# Fitting a helical minibinder to a phage tail terminator

An exposed protein surface that mixes greasy and charged groups poses a chemical problem: a binder must cover the hydrocarbon without stranding polar atoms away from water. The site here, on the tail terminator of an unclassified Caudoviricetes phage, was such a surface, with aromatic and aliphatic side chains lying among an aspartate, an arginine and several amides.

Target sequence: MADATEQIDNSILHDIKQMLGQEWDDTTYDLDMKILINGIFFNLHQVGVGPSDGFQIEDHTTLWSAFTGVTPQQLNAVKEYIFLRAKLAFDPGSNGFLITNLEKQADKLEWTLMVSADPPVPQSVLGEINE

Starting minibinder, 84 residues: SEELKEEIEELMEVIEALIAMRVSLVKQGKALKKDPSVSKEEKKAIKAIKDAIFAALTEEIEELYEEVQELMAELAEEEAAEAQ

Predicted complex (target, then binder):
């Protein structure tokens, strides 16, 4: 029936490679991509997005299901953000206008993720500010 | 600490520059393979040089990333201690 590896492999690394049009068995950029992805997860953790203990991928075996601590909306934004950053690093194209637009989209997603991680301001916090 | 975050950011910038060099080498290698104006002997010689540079960049990136991982672990320990 269907190839189980295409449907079941919820690998973060494989997912980003597939979005870039790279074959999963082409490991040319796997080190570079791992480092870029982990830098993004580090920055997201600093602003409160993702698991409270931090998150990194090790290789293709690290799955999206291990990336907890996000709403579905946040998860979609994280996936898109990682893709845009990887696209810029590995296959931006030659059109400077399109590159600038991709950079603007990535910056907007970063800002959106940072805002989504801010807690609402509860009444008790307002009282503490007056102290 | 802010100093650890700044050090991590500095090292990541260096690593990203080295990654850009590796990406450029792969693209240059693909373009060289297709270039009919370069002899087979010249292609082999240039490829050997690029392979050596690629290997050296890979080693440097791995070494710097290990250092980043150590700093990230230090930062995580600091943050855990502050949460007590």
């Amino acid at each position: 029936m269907a190839d189980a590896t295409e449907q079941i492999d919820n690998s973060i690394l494989h997912d980003i490679k597939q979005m870039l049009g790279q074959e999963w068995d082409d490991t040319t950029y796997d080190l570079d991509m791992k480092i870029l992805i982990n830098g993004i997860f580090f920055n997201l953790h600093q602003v409160g997005v993702g698991p409270s203990d931090g998150f990194q991928i090790e290789d293709h075996t690290t799955l999206w299901s291990a990336f907890t601590g996000v709403t579905p909306q946040q998860l979609n934004a994280v996936k898109e953000y990682i893709f845009l950053r990887a696209k810029l690093a590995f296959d931006p194209g030659s059109n400077g206008f399109l590159i600038t637009n991709l950079e603007k989209q990535a910056d907007k997603l970063e800002w959106t993720l940072m805002v989504s991680a801010d807690p609402p301001v509860p009444q008790s916090v307002l009282g503490e500010i007056n102290e | 600490s802010e100093e650890l975050k700044e050090e991590i950011e500095e090292l990541m910038e260096v690593i990203e520059a080295l990654i850009a060099m590796r990406v450029s080498l792969v693209k240059q290698g693909k373009a060289l393979k297709k270039d009919p104006s370069v002899s087979k002997e010249e292609k082999k010689a240039i490829k050997a040089i690029k392979d050596a540079i690629f290997a050296a960049l890979t080693e440097e990136i791995e070494e710097l990333y290990e250092e980043v991982q150590e700093l990230m672990a230090e930062l995580a320990e600091e943050e855990a201690a502050e949460a007590q």

All structures and effects on binding described here came from computer prediction, with nothing measured at the bench. A script chose the mutations, and each variant was compared with its parent, the best design up to that point. Target residues are labelled as such; all others belong to the binder.

At the start, helix 1 ran from target Q46 and F42, past I35 and D32, to the loop holding T28 and Y29. Helix 2 lay alongside it, touching target L31, I35, N38, F42 and Q56.

## K5Q, I19T and Y65F

The variant with K5Q, I19T and Y65F ranked far worse and could not be placed reliably on the target. In the parent, K5 hydrogen-bonded to target Q46, I19 lay against target D32 and I35, and Y65 covered target I35 while hydrogen-bonding to target N38. Threonine offers less hydrocarbon and phenylalanine lacks the hydroxyl, but neither could be singled out.

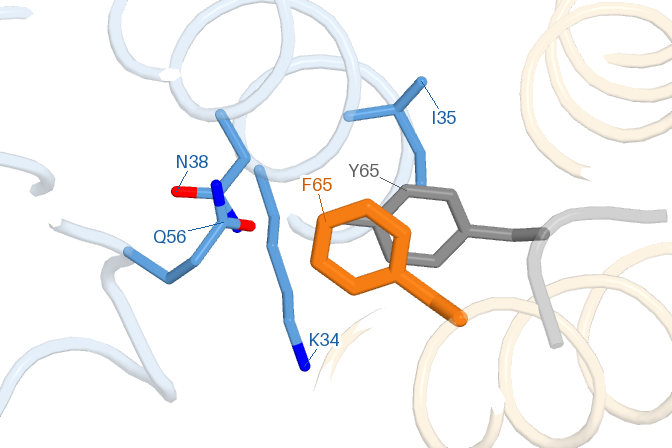
Y65F near target K34, I35, N38 and Q56, with the old side chain gray, the new one orange and target residues blue. The close-ups each come from a single predicted structure, whose polar contacts are dashed; the text follows the consensus of the predictions, so the two can differ.

## I8S and M12S

I8S with M12S was predicted to impair binding severely. On helix 1, I8 had rested on target F42 and M12 on target I35. Neither serine held a contact, and L75 also left target F42. Small polar side chains probably left these hydrophobic patches uncovered.

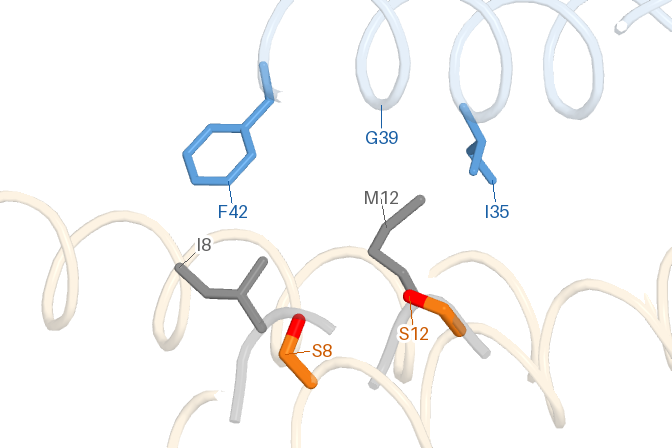
M12S and I8S beside target I35, G39 and F42.

## Q69M and M72F

Introducing Q69M and M72F into helix 2 gave a variant that ranked worse. M69 still touched target Q56 but could not make the glutamine's hydrogen bond, while F72 met target F42 as methionine had. Extra hydrophobicity here apparently did not pay.

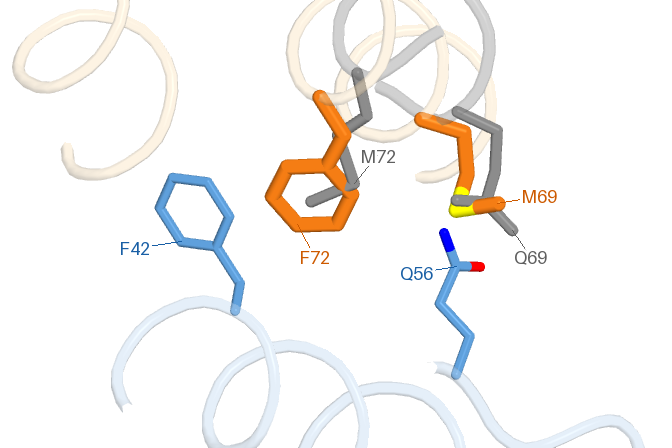
M72F and Q69M with target F42 and Q56.

## R22N and V23I

R22N and V23I together ranked far worse, leaving the binding mode uncertain. R22 had formed a salt bridge with target D32 and a hydrogen bond to the backbone of target T28, while V23 nestled against target Y29 and F90. Short, neutral asparagine cannot supply that ion pair, though the bulkier isoleucine may also have contributed.

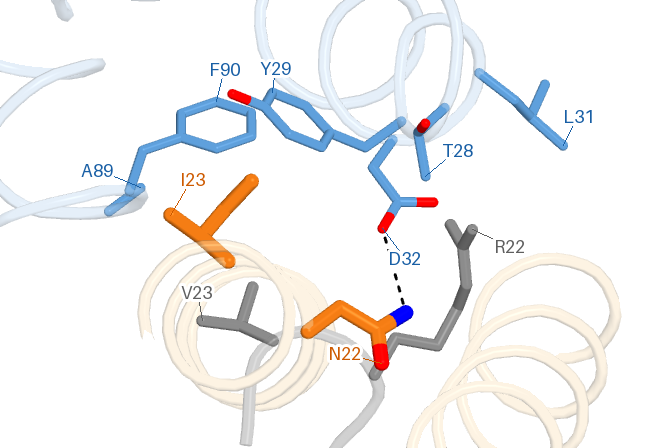
V23I and R22N among target T28, Y29, D32 and F90.

## Y65T and Q69K

Predicted binding was greatly impaired by Y65T and Q69K, and no dependable complex emerged. The replaced helix 2 residues had hydrogen-bonded to target N38 and Q56, respectively. Threonine was probably too short to stand in for tyrosine, including its cover over target I35.

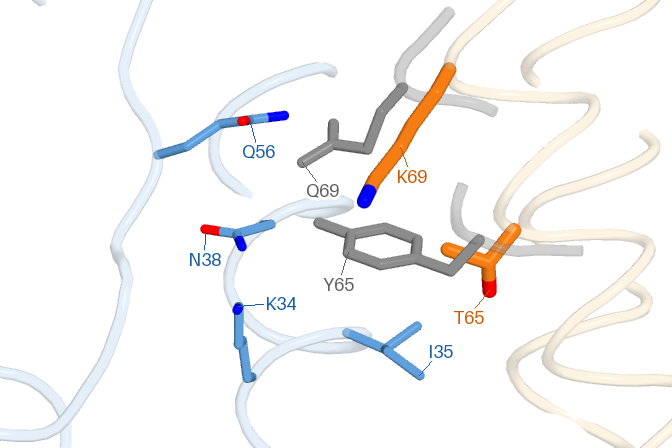
Y65T and Q69K near target I35, N38 and Q56.

## I15V, I19Y and Y65Q

Combining I15V, I19Y and Y65Q ranked far worse, with no trustworthy docking arrangement. All the original side chains had touched target I35. Shrinking one, enlarging another and making the third an amide plausibly spoiled the fit around it.

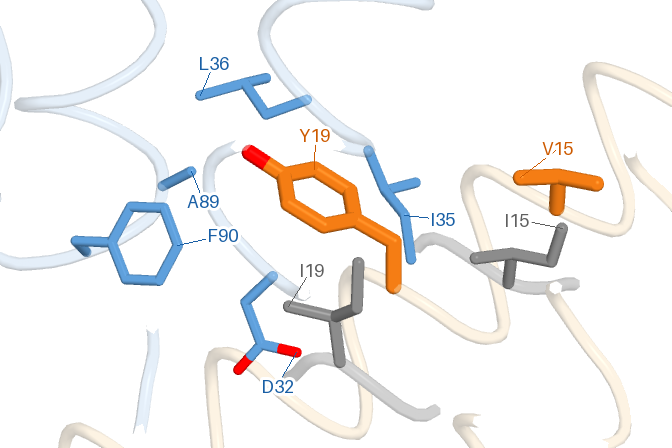
I19Y and I15V beside target D32, I35, L36 and F90.

## V26R and L75M

With V26R and L75M, the ranking was essentially unchanged, and the parent stayed. R26 kept valine's contact with target Y29 but not T28, and M75 took over on target F42. I15 and I19 lost target I35, while I19 gained target L36. These substitutions at opposite ends of the interface seemed tolerable together.

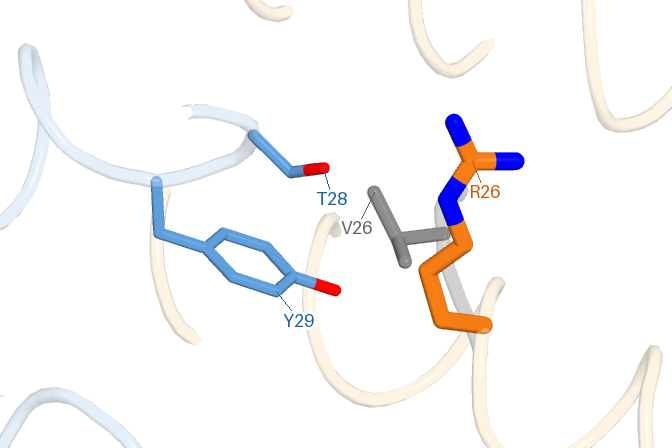
V26R against target T28 and Y29.

## I15M, V26F and E79S

The I15M, V26F and E79S variant ranked far worse. M15 still met target I35, F26 still met target T28 and Y29, and S79 gave up only a faint touch on target Q46. M12 even gained target G39. The contacts did not explain so large a drop.

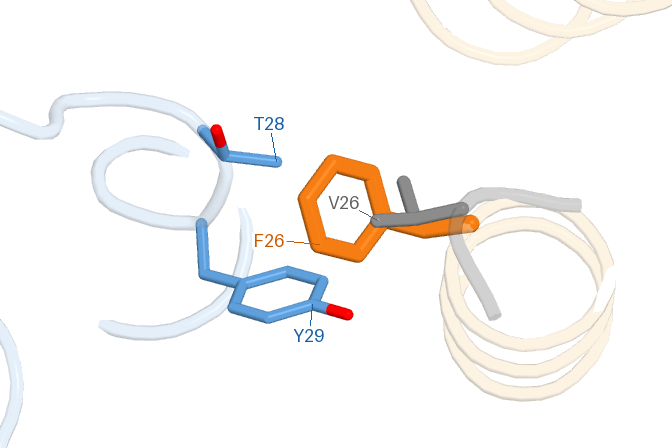
V26F against target T28 and Y29.

## E62D and Y65R

E62D plus Y65R was predicted to impair binding heavily, and the binder's position became unclear. On helix 2, E62 had leaned on target L31 and Y65 on target I35. Aspartate shortens the reach, and arginine swaps a flat ring for a flexible, charged chain, so both changes may have suited these aliphatic partners poorly.

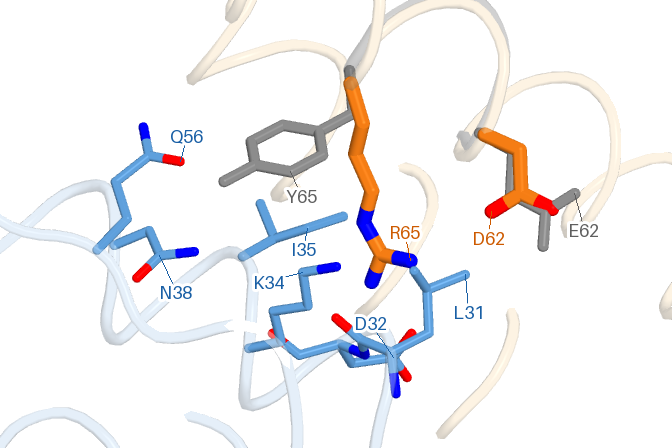
Y65R and E62D, laid onto the parent's pose, near target L31, I35 and N38.

## M72Q and E79Q

M72Q and E79Q were predicted to improve binding, and this variant became the parent. Q72 lay on target F42 as methionine had. Near the end of helix 2, E79 had only grazed target Q46, whereas Q79 hydrogen-bonded to it, perhaps because an amide can donate as well as accept. Q69 lost its bond to target Q56, which therefore seemed dispensable.

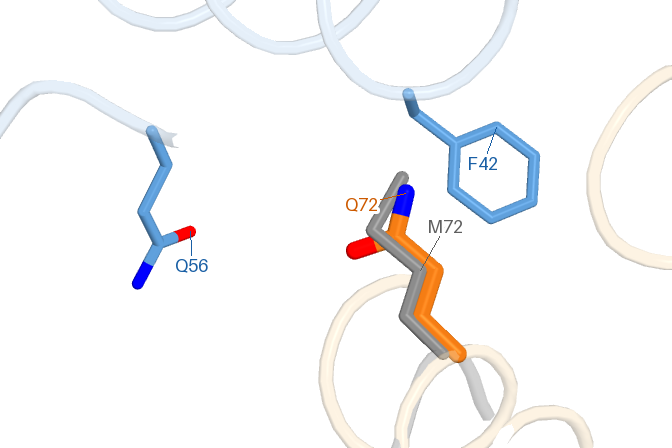
M72Q with target F42 and Q56.

## K5L and E16Y

Adding K5L and E16Y ranked better, and both were carried forward. K5 by now only brushed target Q46, while L5 packed against target F42 and Q46. Y16 traded glutamate's salt bridge with target R85 for contact with target L36. Broader hydrophobic cover from helix 1 may have outweighed an ion pair, although the mutations were not tested separately.

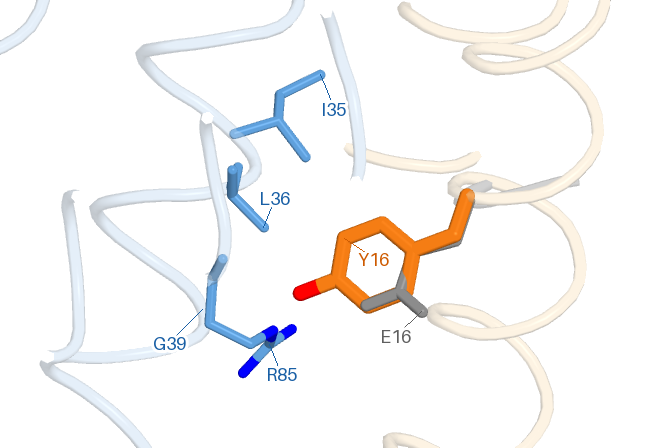
E16Y among target I35, L36, G39 and R85.

## L5M, R22N and Q72E

L5M, R22N and Q72E produced a variant that ranked far worse. M5 and E72 kept their predecessors' partners, but N22 made only a hydrogen bond to target D32, losing the salt bridge and the bond to target T28. I19 also left target I35. The missing positive charge was a likely cost, as was a carboxylate against target F42.

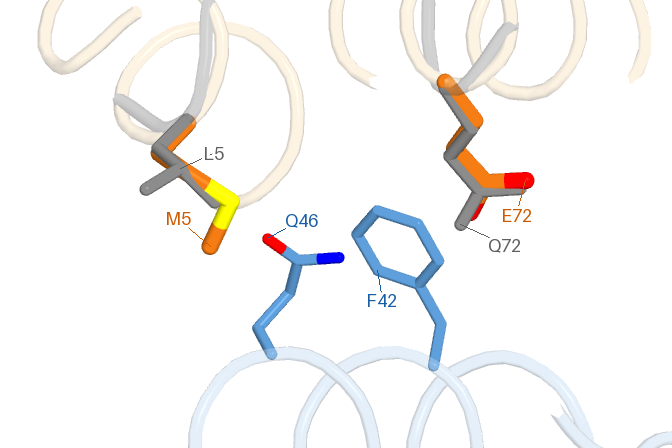
L5M and Q72E with target F42 and Q46, the parent laid onto the new pose.

## I19R and E62R

I19R with E62R was predicted to impair binding sharply. R19 gained a salt bridge to target D32 but abandoned target I35 and F90, while R62 still touched target L31. The binder shifted, separating I8 from target F42, Y16 from target L36 and R22 from target T28. The new ion pair apparently could not replace the lost packing.

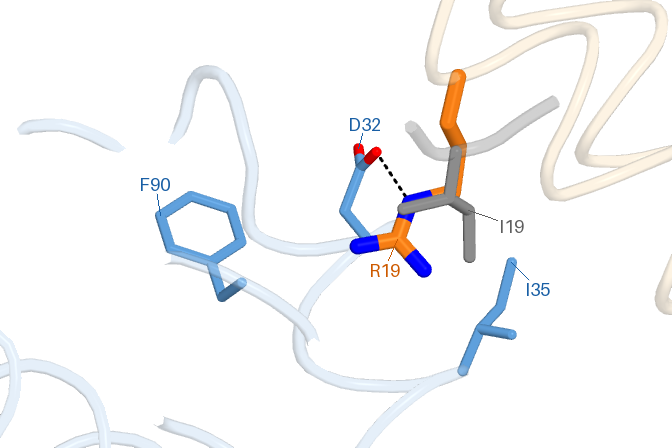
I19R beside target D32, I35 and F90.

## R22F, Y65M and L75M

The combination of R22F, Y65M and L75M ranked far worse and found no convincing placement. Phenylalanine removed the charge facing target D32, and methionine replaced the ring over target I35. Since L75M, at target F42, had been tolerated in an earlier variant, the other mutations were the stronger suspects.

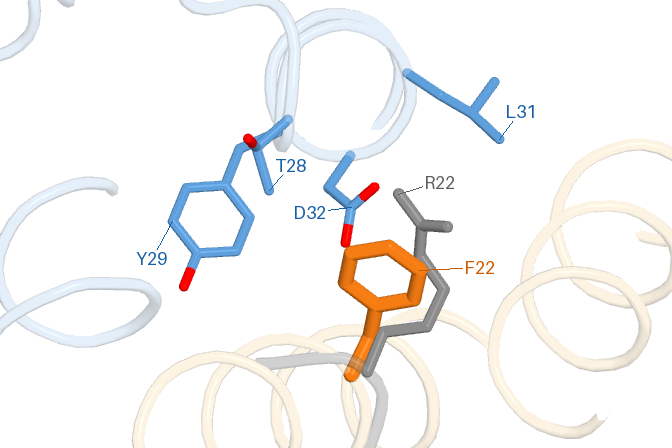
R22F, laid onto the parent's pose, near target T28, Y29, L31 and D32.

## L5Q, M12F and Y65S

Modelled binding was much impaired by L5Q, M12F and Y65S. Q5 lost target F42 and scarcely reached target Q46, and S65 lost target I35. F12 settled on target G39, which methionine had only skimmed, and R22 added packing on target D32. Those gains apparently fell short of the hydrophobic cover surrendered.

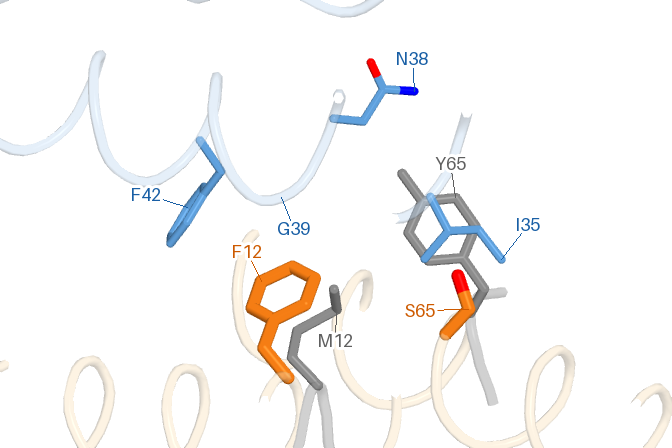
M12F and Y65S with target I35, N38, G39 and F42.

## I19Q and E62D

Pairing I19Q with E62D ranked far worse. Q19 kept target D32 but lost target I35 and F90, and the shorter D62 hardly reached target L31. I8, Y16 and V23 lost hydrophobic contacts, although M12, I61 and Q69 gained contacts elsewhere. As with arginine, a polar group at position 19 seemed a poor substitute for isoleucine.

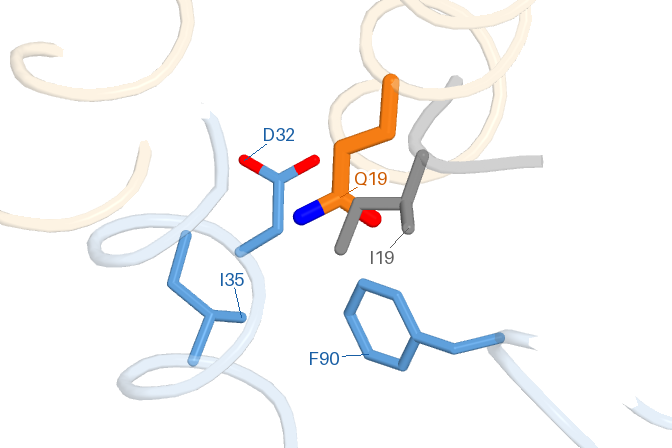
I19Q beside target D32, I35 and F90.

## Y16M, I19P and F54V

Y16M, I19P and F54V were predicted to impair binding greatly. M16 touched target G39 instead of L36, P19 exchanged target F90 for L36, and position 54 had no stable contact before or after. Despite gains elsewhere, Q72 and L75 left target F42, and V26 left target T28. Proline, lacking a backbone NH, may have distorted helix 1.

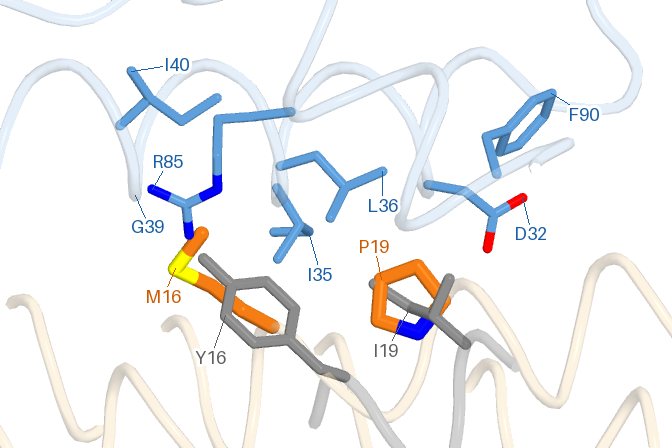
I19P and Y16M near target D32, I35, L36, G39 and F90.

## R22K, K50L and E60I

The variant carrying R22K, K50L and E60I ranked better and replaced the parent. K22 kept the salt bridge to target D32 and packed against it, without arginine's bond to target T28. F54 now reached target T28 as V26 withdrew from it, and I19 lost target I35. Positions 50 and 60 on helix 2 made no lasting target contact before or after, so any contribution was probably indirect. The contacts left the source of the gain unclear.

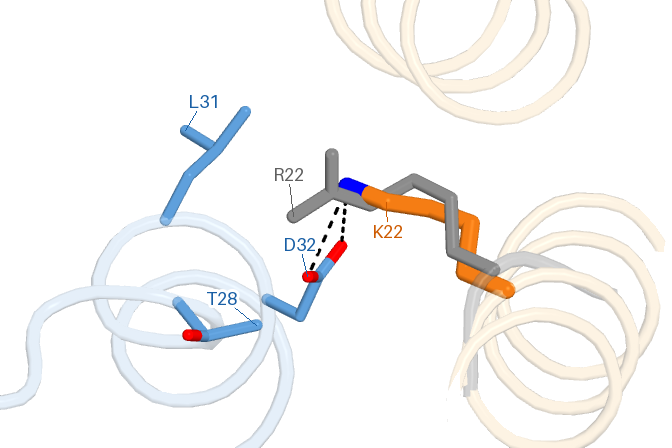
R22K with target T28, L31 and D32.

## The resulting design

That variant was the best overall, ranking far better than the start, with a confidently predicted interface. It carried K5L, E16Y, R22K, K50L, E60I, M72Q and E79Q.

Final sequence: SEELLEEIEELMEVIYALIAMKVSLVKQGKALKKDPSVSKEEKKAIKAILDAIFAALTEIIEELYEEVQELQAELAEEQAAEAQ

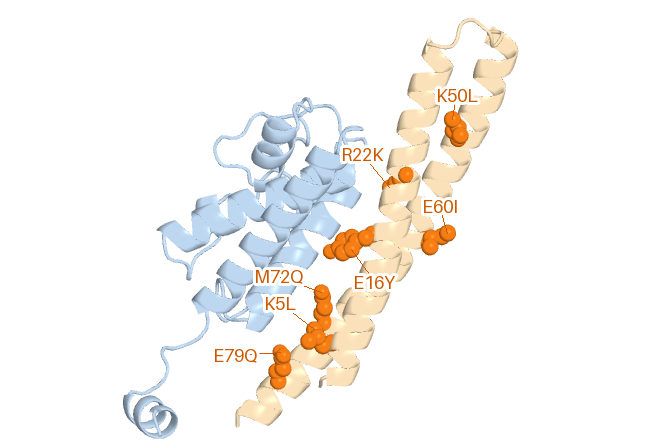
The final complex, with the target pale blue, the binder pale orange and side chains that differ from the start as orange spheres.

## What this target wants from a binder

The predictions favored broad hydrophobic cover: L5, I8 and L75 around target F42, Y16 on target L36, I19 and V23 on target F90, and V23 and V26 on target Y29. Helix 2 added F54 on target T28, E62 on target L31 and Y65 on target I35.

Among polar groups, they favored a long, positive side chain at position 22, lysine or arginine, facing target D32. They also favored neutral glutamines at 72, against target F42, and at 79, hydrogen-bonded to target Q46.

Every variant that replaced I19 or Y65, shortened E62 or removed the charge at 22 ranked far worse. The predictions likewise argued against serines at 8 and 12, glutamine at 5 and proline within helix 1. Because mutations always came in groups, these preferences remain inferences about individual positions.